Q: The target is a DRBM domain-containing protein from sordariomyceta, possibly just one domain of it: MPSRAHSSSGSSASSTSSWQDRLEEICRGAQLMPPVFQIVSDRRGGRTAWSSRVTVYGQTLAARYWYDGKNLNNAREDAAECAIKWLGTVNDQPRYRSWGTWY

The starting design is an antibody Fv: VH: QVQLVQSGAEVKKPGASVKVSCKASGYNFDYYFMHWVRQAPGQGLEWMGRILPVVGQTKYAPRLQDRVTMTRDTSTSTVYMELSSLRSEDTAVYYCARSSILPYLPVNVWGQGTTVTVSS VL: DVVMTQSPLSLPVTLGQPASISCKSSQSLVNSQGYTLLNWFQQRPGQSPRRLIYKASTRDSGVPDRFSGSGSGTDFTLKISRVEAEDVGVYYCMQNLQTQWTFGQGTRLEIK

The predicted pose of the binder on its target:
Amino acid sequence: MPSRAHSSSGSSASSTSSWQDRLEEICRGAQLMPPVFQIVSDRRGGRTAWSSRVTVYGQTLAARYWYDGKNLNNAREDAAECAIKWLGTVNDQPRYRSWGTWY
Amino acid sequence: QVQLVQSGAEVKKPGASVKVSCKASGYNFDYYFMHWVRQAPGQGLEWMGRILPVVGQTKYAPRLQDRVTMTRDTSTSTVYMELSSLRSEDTAVYYCARSSILPYLPVNVWGQGTTVTVSS
Amino acid sequence: DVVMTQSPLSLPVTLGQPASISCKSSQSLVNSQGYTLLNWFQQRPGQSPRRLIYKASTRDSGVPDRFSGSGSGTDFTLKISRVEAEDVGVYYCMQNLQTQWTFGQGTRLEIK
């Protein structure tokens, strides 16, 4: 089993940094408010599925997938990755700017 | 100390490709755009494109998009720009430059430039 | 494409005297948050470009206060209050309102 004593390597290395940590650092470096995460749920066939949204730069982004309740952190990771990708294109989309304003 | 160090000068024949590297240090490589800008001898500056290293997303200048490819290696904090089907008019100094994700924040670090000469 | 037009293209100046460079854009450079996304760069002979001004009027870190930027919308000016020998070079305006950056043609500043 891999040792869990890698906390420093898991949190400090780019290949092991969480998407949530990356999004927070991007927001800090860009002088934006910290990201705000929301957990959402949906019940289907007697099971509850979970996902996440994140608000960054005035926009709320949804995670791509739904997760088991044991995997809520994966939902937040999914949402964070989506937000990072969106931030990289926010000035590329003249129909929808950071305010939701059309051009 | 924030620093961008580019690969050395290249001499190429028309029709070949060139791949220029830009190694970043002194900051968190993943979280800033890396742009490429070129300057033909005695001419002004032309933006070629950019990449966001954390996700590998690219955007290219429309007149170059069929010939330019930008990639990165996050383990070495290095961005690459490859220009194919070279012509004599591609002779230029090629610069990498860092910017924030947000355009109203500082863009304040440029590489030293890489001279690419395309001659018969 | 946003077209950036500079004048003059050549600017001989006496040491210690002021210099002024004009830049006009083909469209407004104001974004939805009210920032004006106009930049000024200096390129000394044989060197990489160096940014002097961003957001039309904000000096970058380490830039002497003799450099100032002004203007709004589509008309912009870079001023050097007292030209020094080290100011020789080419000055470019640049817009980053769009993803594709576009630069003015450059103004070559020379000492008379």

How does it sit on the target?

A: All structures and binding outcomes here are predictions, with no measured affinities behind them. Numbering is sequential along each chain, not an antibody scheme.

The Fv rests mainly on helices. VH Tyr31 lies against target Arg22, Glu25 and Ile26, while VH Arg50 hydrogen-bonds to the target's Gly88 backbone and forms a salt bridge with its Asp92. In CDR-H3, VH Ile101 meets target Leu87, and VH Leu102 covers target Ala30, Leu32 and Tyr57. VL Gln33 and Thr99 hydrogen-bond to target Tyr57 and Asp92, respectively.

Q: What happens in the first step, VH D30K/I101L with VL Q33L?

A: Predicted affinity falls sharply. VH Asp30 has no steady contact to lose, but the other edits reshape the side chain beside target Leu87 and remove a hydrogen-bond partner for target Tyr57. The variant cannot be placed reliably, so no new contacts explain the drop.

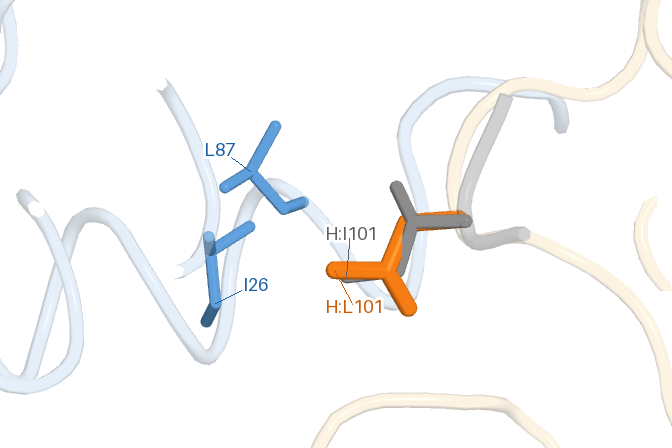
VH I101L near target Ile26 and Leu87, with the old side chain gray, the new one orange and target residues blue. Only one of the repeated predictions is pictured each time, with dashes for its possible hydrogen bonds; the text counts only contacts that most of the models share.

Q: What about VH I101F alone?

A: It scores below the starting design. The ring keeps target Leu87 and adds Ile26, but VH Gln57 loses its hydrogen bond to the target's Lys85 backbone, and VH Leu102 leaves target Ala30. In this background, the extra bulk may unsettle other contacts.

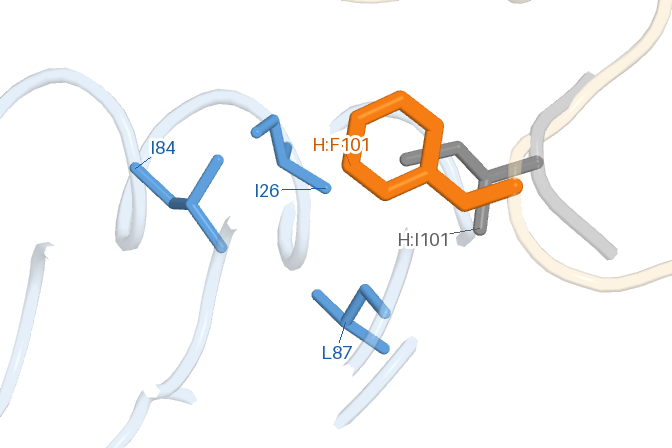
VH I101F with target Ile26, Ile84 and Leu87.

Q: And VL T99L?

A: Computed binding goes down. Leucine trades the hydrogen bond to target Asp92 for contact with Asn91. VH Tyr104 gains target Tyr57, but VH Pro103 loses target Asn91, and VH Gln57 loses its hydrogen bond. A hydrocarbon side chain probably suits this polar spot poorly.

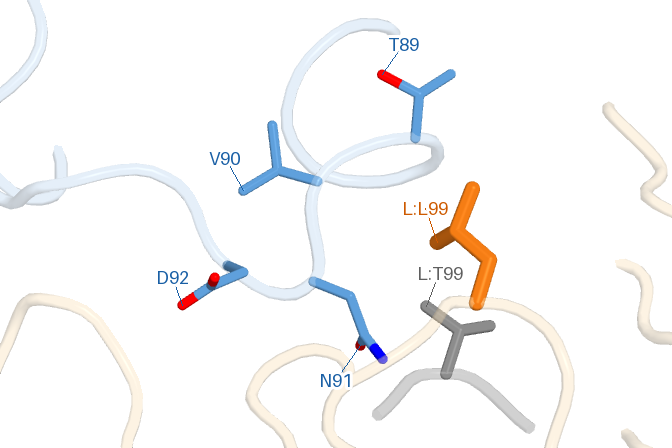
VL T99L with target Thr89, Val90, Asn91 and Asp92.

Q: How does VH K59H fare?

A: It comes out behind in the prediction. Lysine has no steady contact here, whereas histidine rests on target Thr89, so the contacts do not explain the loss.

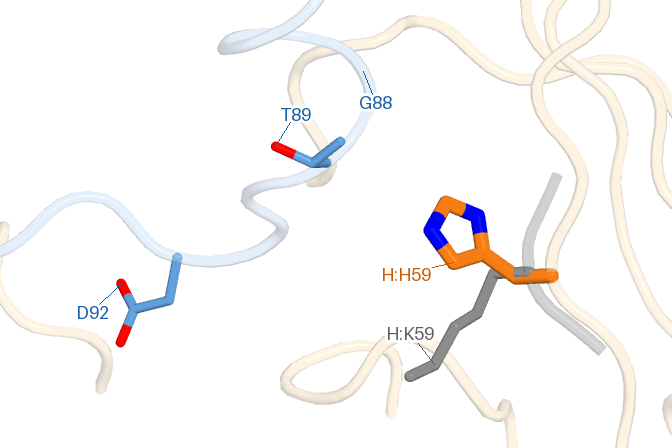
VH K59H with target Gly88, Thr89 and Asp92.

Q: What does VL N31D/Q33D do?

A: Predicted affinity rises, and both edits enter the running best. VL Asp33 keeps glutamine's hydrogen bond to target Tyr57 without its packing, while VL position 31 has no steady contact before or after. Between them, VL Ser32 gains a hydrogen bond to target Arg95. A more acidic loop may suit that basic residue, though neither edit can be credited alone.

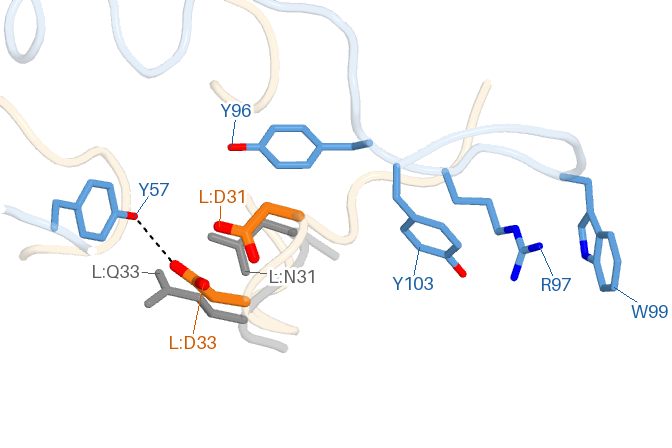
VL N31D/Q33D with target residues including Tyr57, Arg97 and Trp99.

Q: What about VH V54M/I101V?

A: It scores far below the running best. Beforehand, VH Val54 grazes target Trp19, Arg22, Ile26 and Ile84, and VH Ile101 sits against target Ile26, Leu87 and Gly88. Afterwards there is no dependable binding arrangement, so crowding by methionine or a gap left by valine is only a guess.

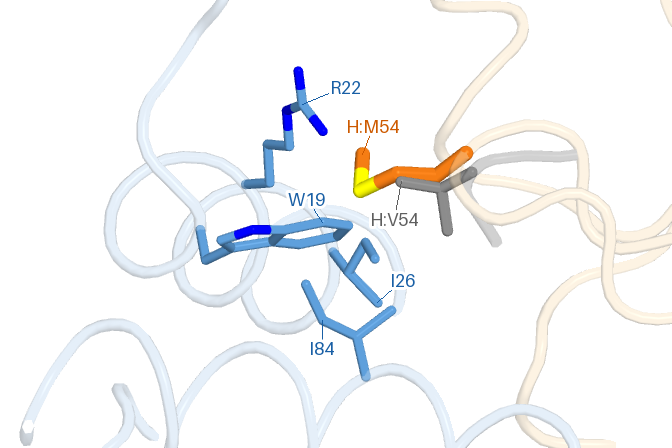
VH V54M with target Trp19, Arg22, Ile26 and Ile84.

Q: And VH L52W?

A: This design is predicted to bind more tightly and becomes the running best. Leucine only brushes target Ile84 and Gly88, while tryptophan presses against both and reaches Ile26 and Leu87. Its broad ring plausibly covers an underfilled hydrophobic patch, where glycine's lack of a side chain leaves room.

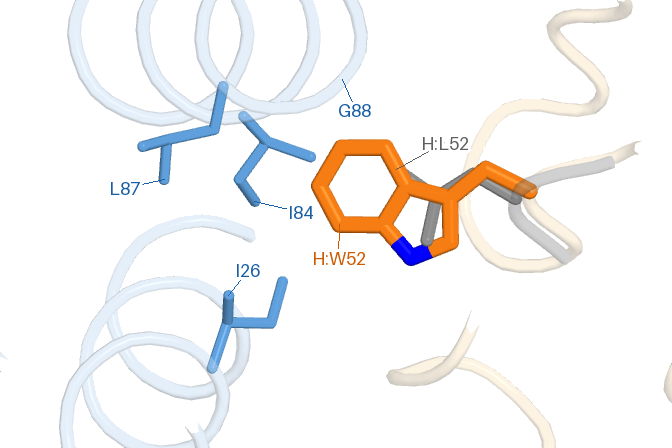
VH L52W with target Ile26, Ile84, Leu87 and Gly88.

Q: What comes of VH V55M with VL D33W/T99L?

A: Computed binding drops steeply. VH Met55 keeps target Trp19 and Lys85 and adds Glu81 and Ile84. VL Trp33 turns a faint touch on target Tyr57 into packing and a hydrogen bond, and reaches Arg97. However, VL Leu99 loses threonine's hydrogen bonds to target Asp92 and the Asn91 backbone, and VH Gln57 comes off target Lys85. T99L is already unfavorable alone and may contribute; added contacts need not mean a better design.

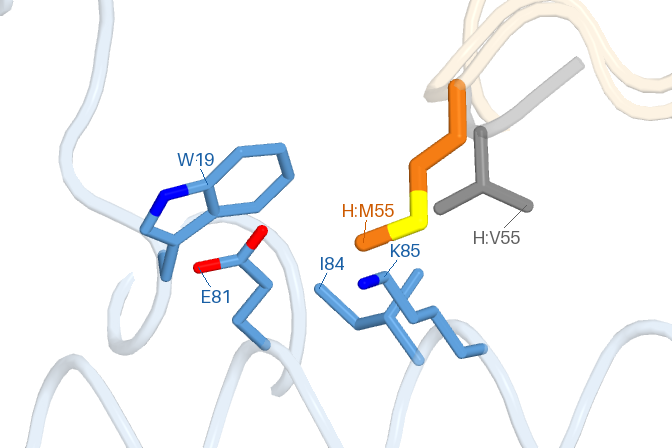
VH V55M with target Trp19, Glu81, Ile84 and Lys85.

Q: How about the CDR-H3 step VH I101V/Y104N/L105Y?

A: It is predicted to bind more weakly. VH Ile101's backbone hydrogen bond to target Asn91 disappears, as does VH Tyr104's light touch on target Tyr57, and neither replacement finds a steady partner. VH Tyr105 keeps leucine's contact with target Gln31 but loses Ala30. The loop seems to loosen, with no single edit identifiable as the cause.

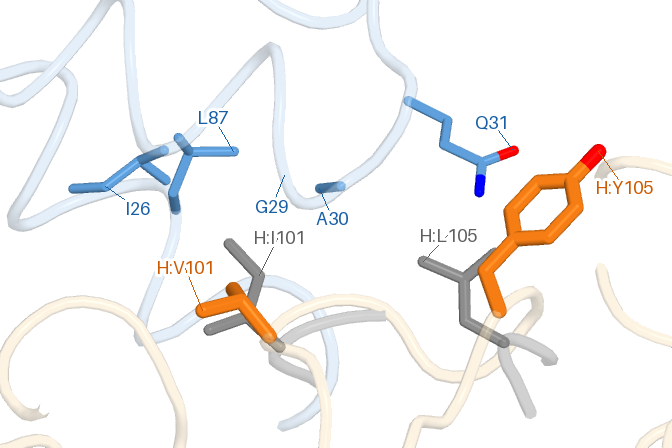
VH I101V/L105Y with target Ile26, Gly29, Ala30, Gln31 and Leu87.

Q: What about VH W52L with VL S32N?

A: Predicted affinity falls. VL Asn32 sits more firmly on target Arg95 than serine does, and VH Gln57 shifts from target Lys85 to Gly88. VH Leu52, though, gives up target Ile26 and Leu87 and merely skims Ile84 and Gly88. Given the gain from L52W alone, losing the ring is the likely cost.

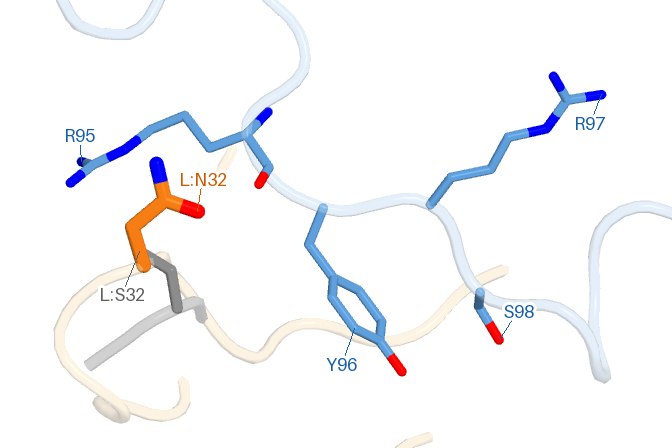
VL S32N with target Arg95, Tyr96, Arg97 and Ser98.

Q: And VH L102Y?

A: It scores below the running best. Tyrosine keeps target Leu32 and finds Trp99 but loses Ala30 and Tyr57. VH Val54 gains target Ile84, while VH Pro103 loses target Asn91. The compact leucine apparently fits this site better than a long, polar-tipped ring.

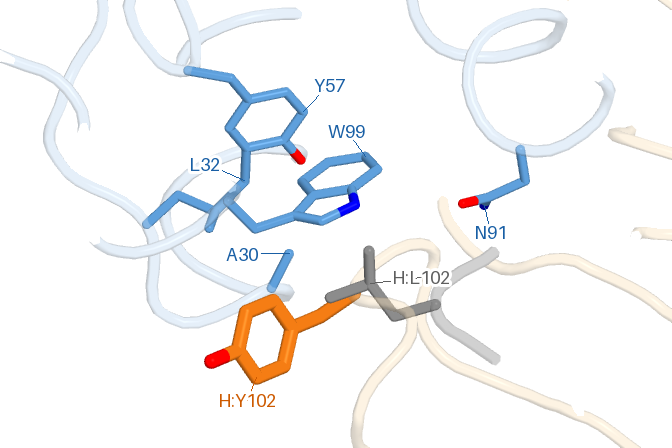
VH L102Y with target Ala30, Leu32, Tyr57, Asn91 and Trp99.

Q: What does VH Y31W/W52M do?

A: It comes out far behind in the prediction. VH Trp31 retains only target Glu25, losing Arg22 and Ile26. VH Met52 holds target Ile84 and Gly88 but loses Ile26 and Leu87. Both thus withdraw from target Ile26, which may outweigh a new salt bridge between VH Asp30 and target Arg22.

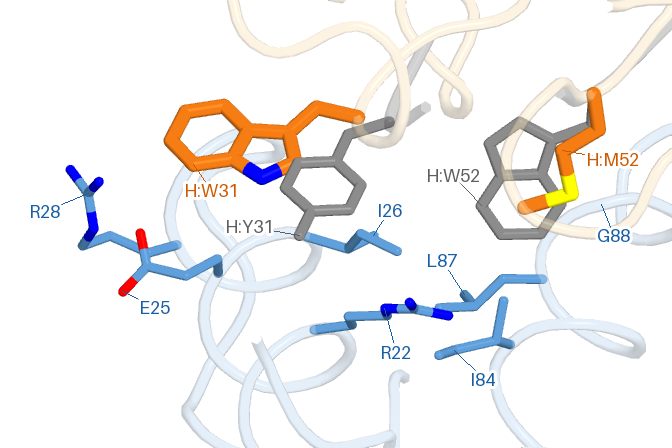
VH Y31W/W52M with target residues including Arg22, Glu25, Ile26, Ile84 and Leu87.

Q: How does VH F29S/I101F with VL S32Q fare?

A: Computed binding goes up, and all three edits join the running best. In place of isoleucine's backbone hydrogen bond to target Asn91, VH Phe101 nestles among target Ile26, Ala30, Leu32 and Leu87, while VH Leu102 cedes Ala30. VL Gln32 keeps a light touch on target Arg95 and grazes Trp99, which VL Asp33 now lies against. VH position 29 has no steady contact either way.

Since I101F alone is unfavorable in the starting design, either its value depends on the surrounding edits or its companions supply the gain.

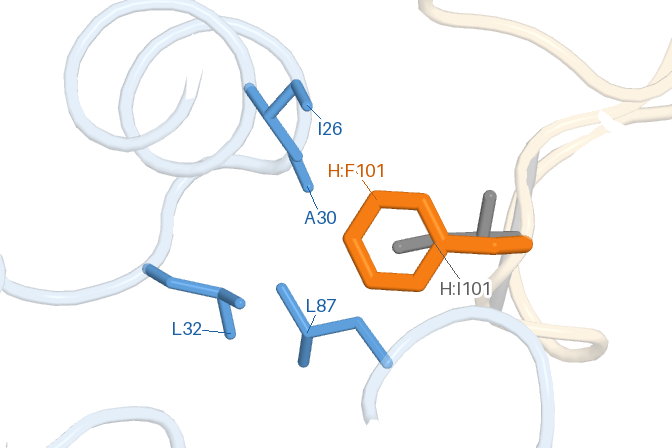
VH I101F with target Ile26, Ala30, Leu32 and Leu87.

Q: What about VH Y104F with VL T99N?

A: Predicted affinity is about level, so the running best stays. Either ring at VH position 104 only brushes target Tyr57. VL Asn99 loses threonine's hydrogen bonds to target Asn91 and Asp92, VL Gln98 gains target Asp92, and VL Asp33 leaves target Trp99. Those hydrogen bonds may be dispensable when the replacement is polar and a neighbor compensates.

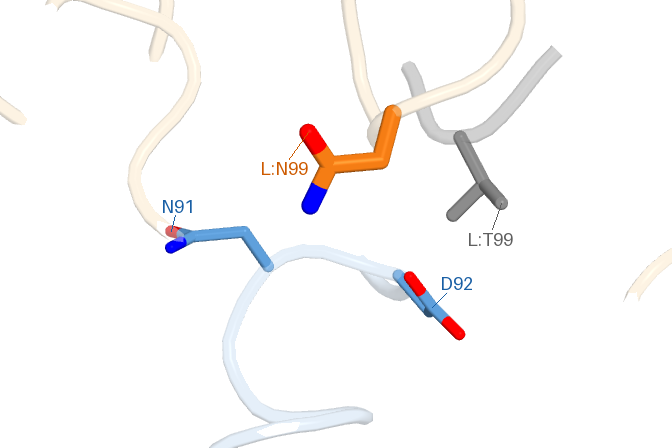
VL T99N with target Asn91 and Asp92.

Q: And VL L37Y?

A: Computed binding is essentially unchanged, and the edit is not kept. Neither side chain contacts the target steadily. Target Arg97 gains a salt bridge with VL Asp31 and a hydrogen bond with the VL Leu97 backbone, while VL Asp33 loses target Trp99. These shifts may cancel.

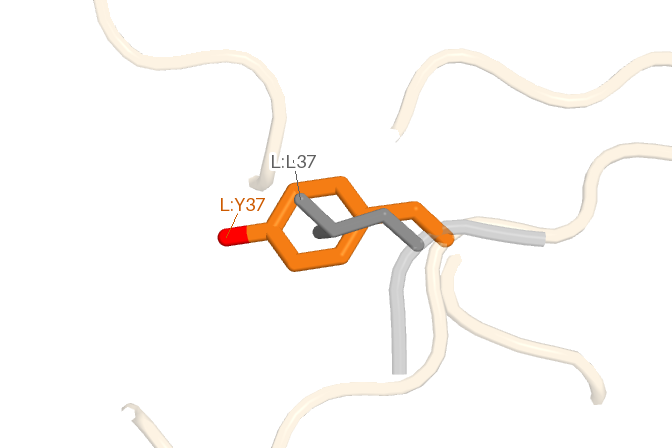
VL L37Y, with no target residue close enough to be drawn.

Q: Which design is best overall?

A: The one carrying VH F29S/L52W/I101F and VL N31D/S32Q/Q33D, which has a confidently modelled interface and is predicted to bind far more tightly than the start. Its sequence is: VH: QVQLVQSGAEVKKPGASVKVSCKASGYNSDYYFMHWVRQAPGQGLEWMGRIWPVVGQTKYAPRLQDRVTMTRDTSTSTVYMELSSLRSEDTAVYYCARSSFLPYLPVNVWGQGTTVTVSS VL: DVVMTQSPLSLPVTLGQPASISCKSSQSLVDQDGYTLLNWFQQRPGQSPRRLIYKASTRDSGVPDRFSGSGSGTDFTLKISRVEAEDVGVYYCMQNLQTQWTFGQGTRLEIK

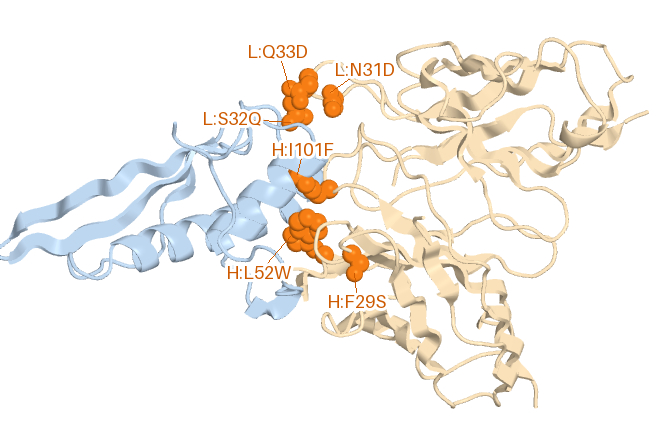
The whole final complex, with the target pale blue, the binder pale orange and side chains that differ from the start as orange spheres.

Q: What does this target want from a binder?

A: The predictions favor broad hydrophobic coverage of target Ile26, Ile84, Leu87 and Gly88. The clearest evidence is for tryptophan at VH position 52. VH Phe101 extends that coverage to target Ala30 and Leu32, though it is favored only alongside other edits. Around them, the best design keeps aromatic VH Tyr31 on target Arg22, Glu25 and Ile26, aliphatic VH Leu102 on target Leu32 and Tyr57, and small VH Val54 and Val55.

At the polar edge, the predictions favor an acidic CDR-L1 and a polar residue such as VL Thr99 beside target Asn91 and Asp92. VH Arg50 and Gln57 supply a salt bridge and hydrogen bonds to the target backbone, though neither is varied.

They disfavor leucine at VL position 99, tyrosine at VH position 102 and histidine at VH position 59. Every combination that shrinks VH Trp52, or puts valine or leucine at VH position 101, also comes out behind in the prediction.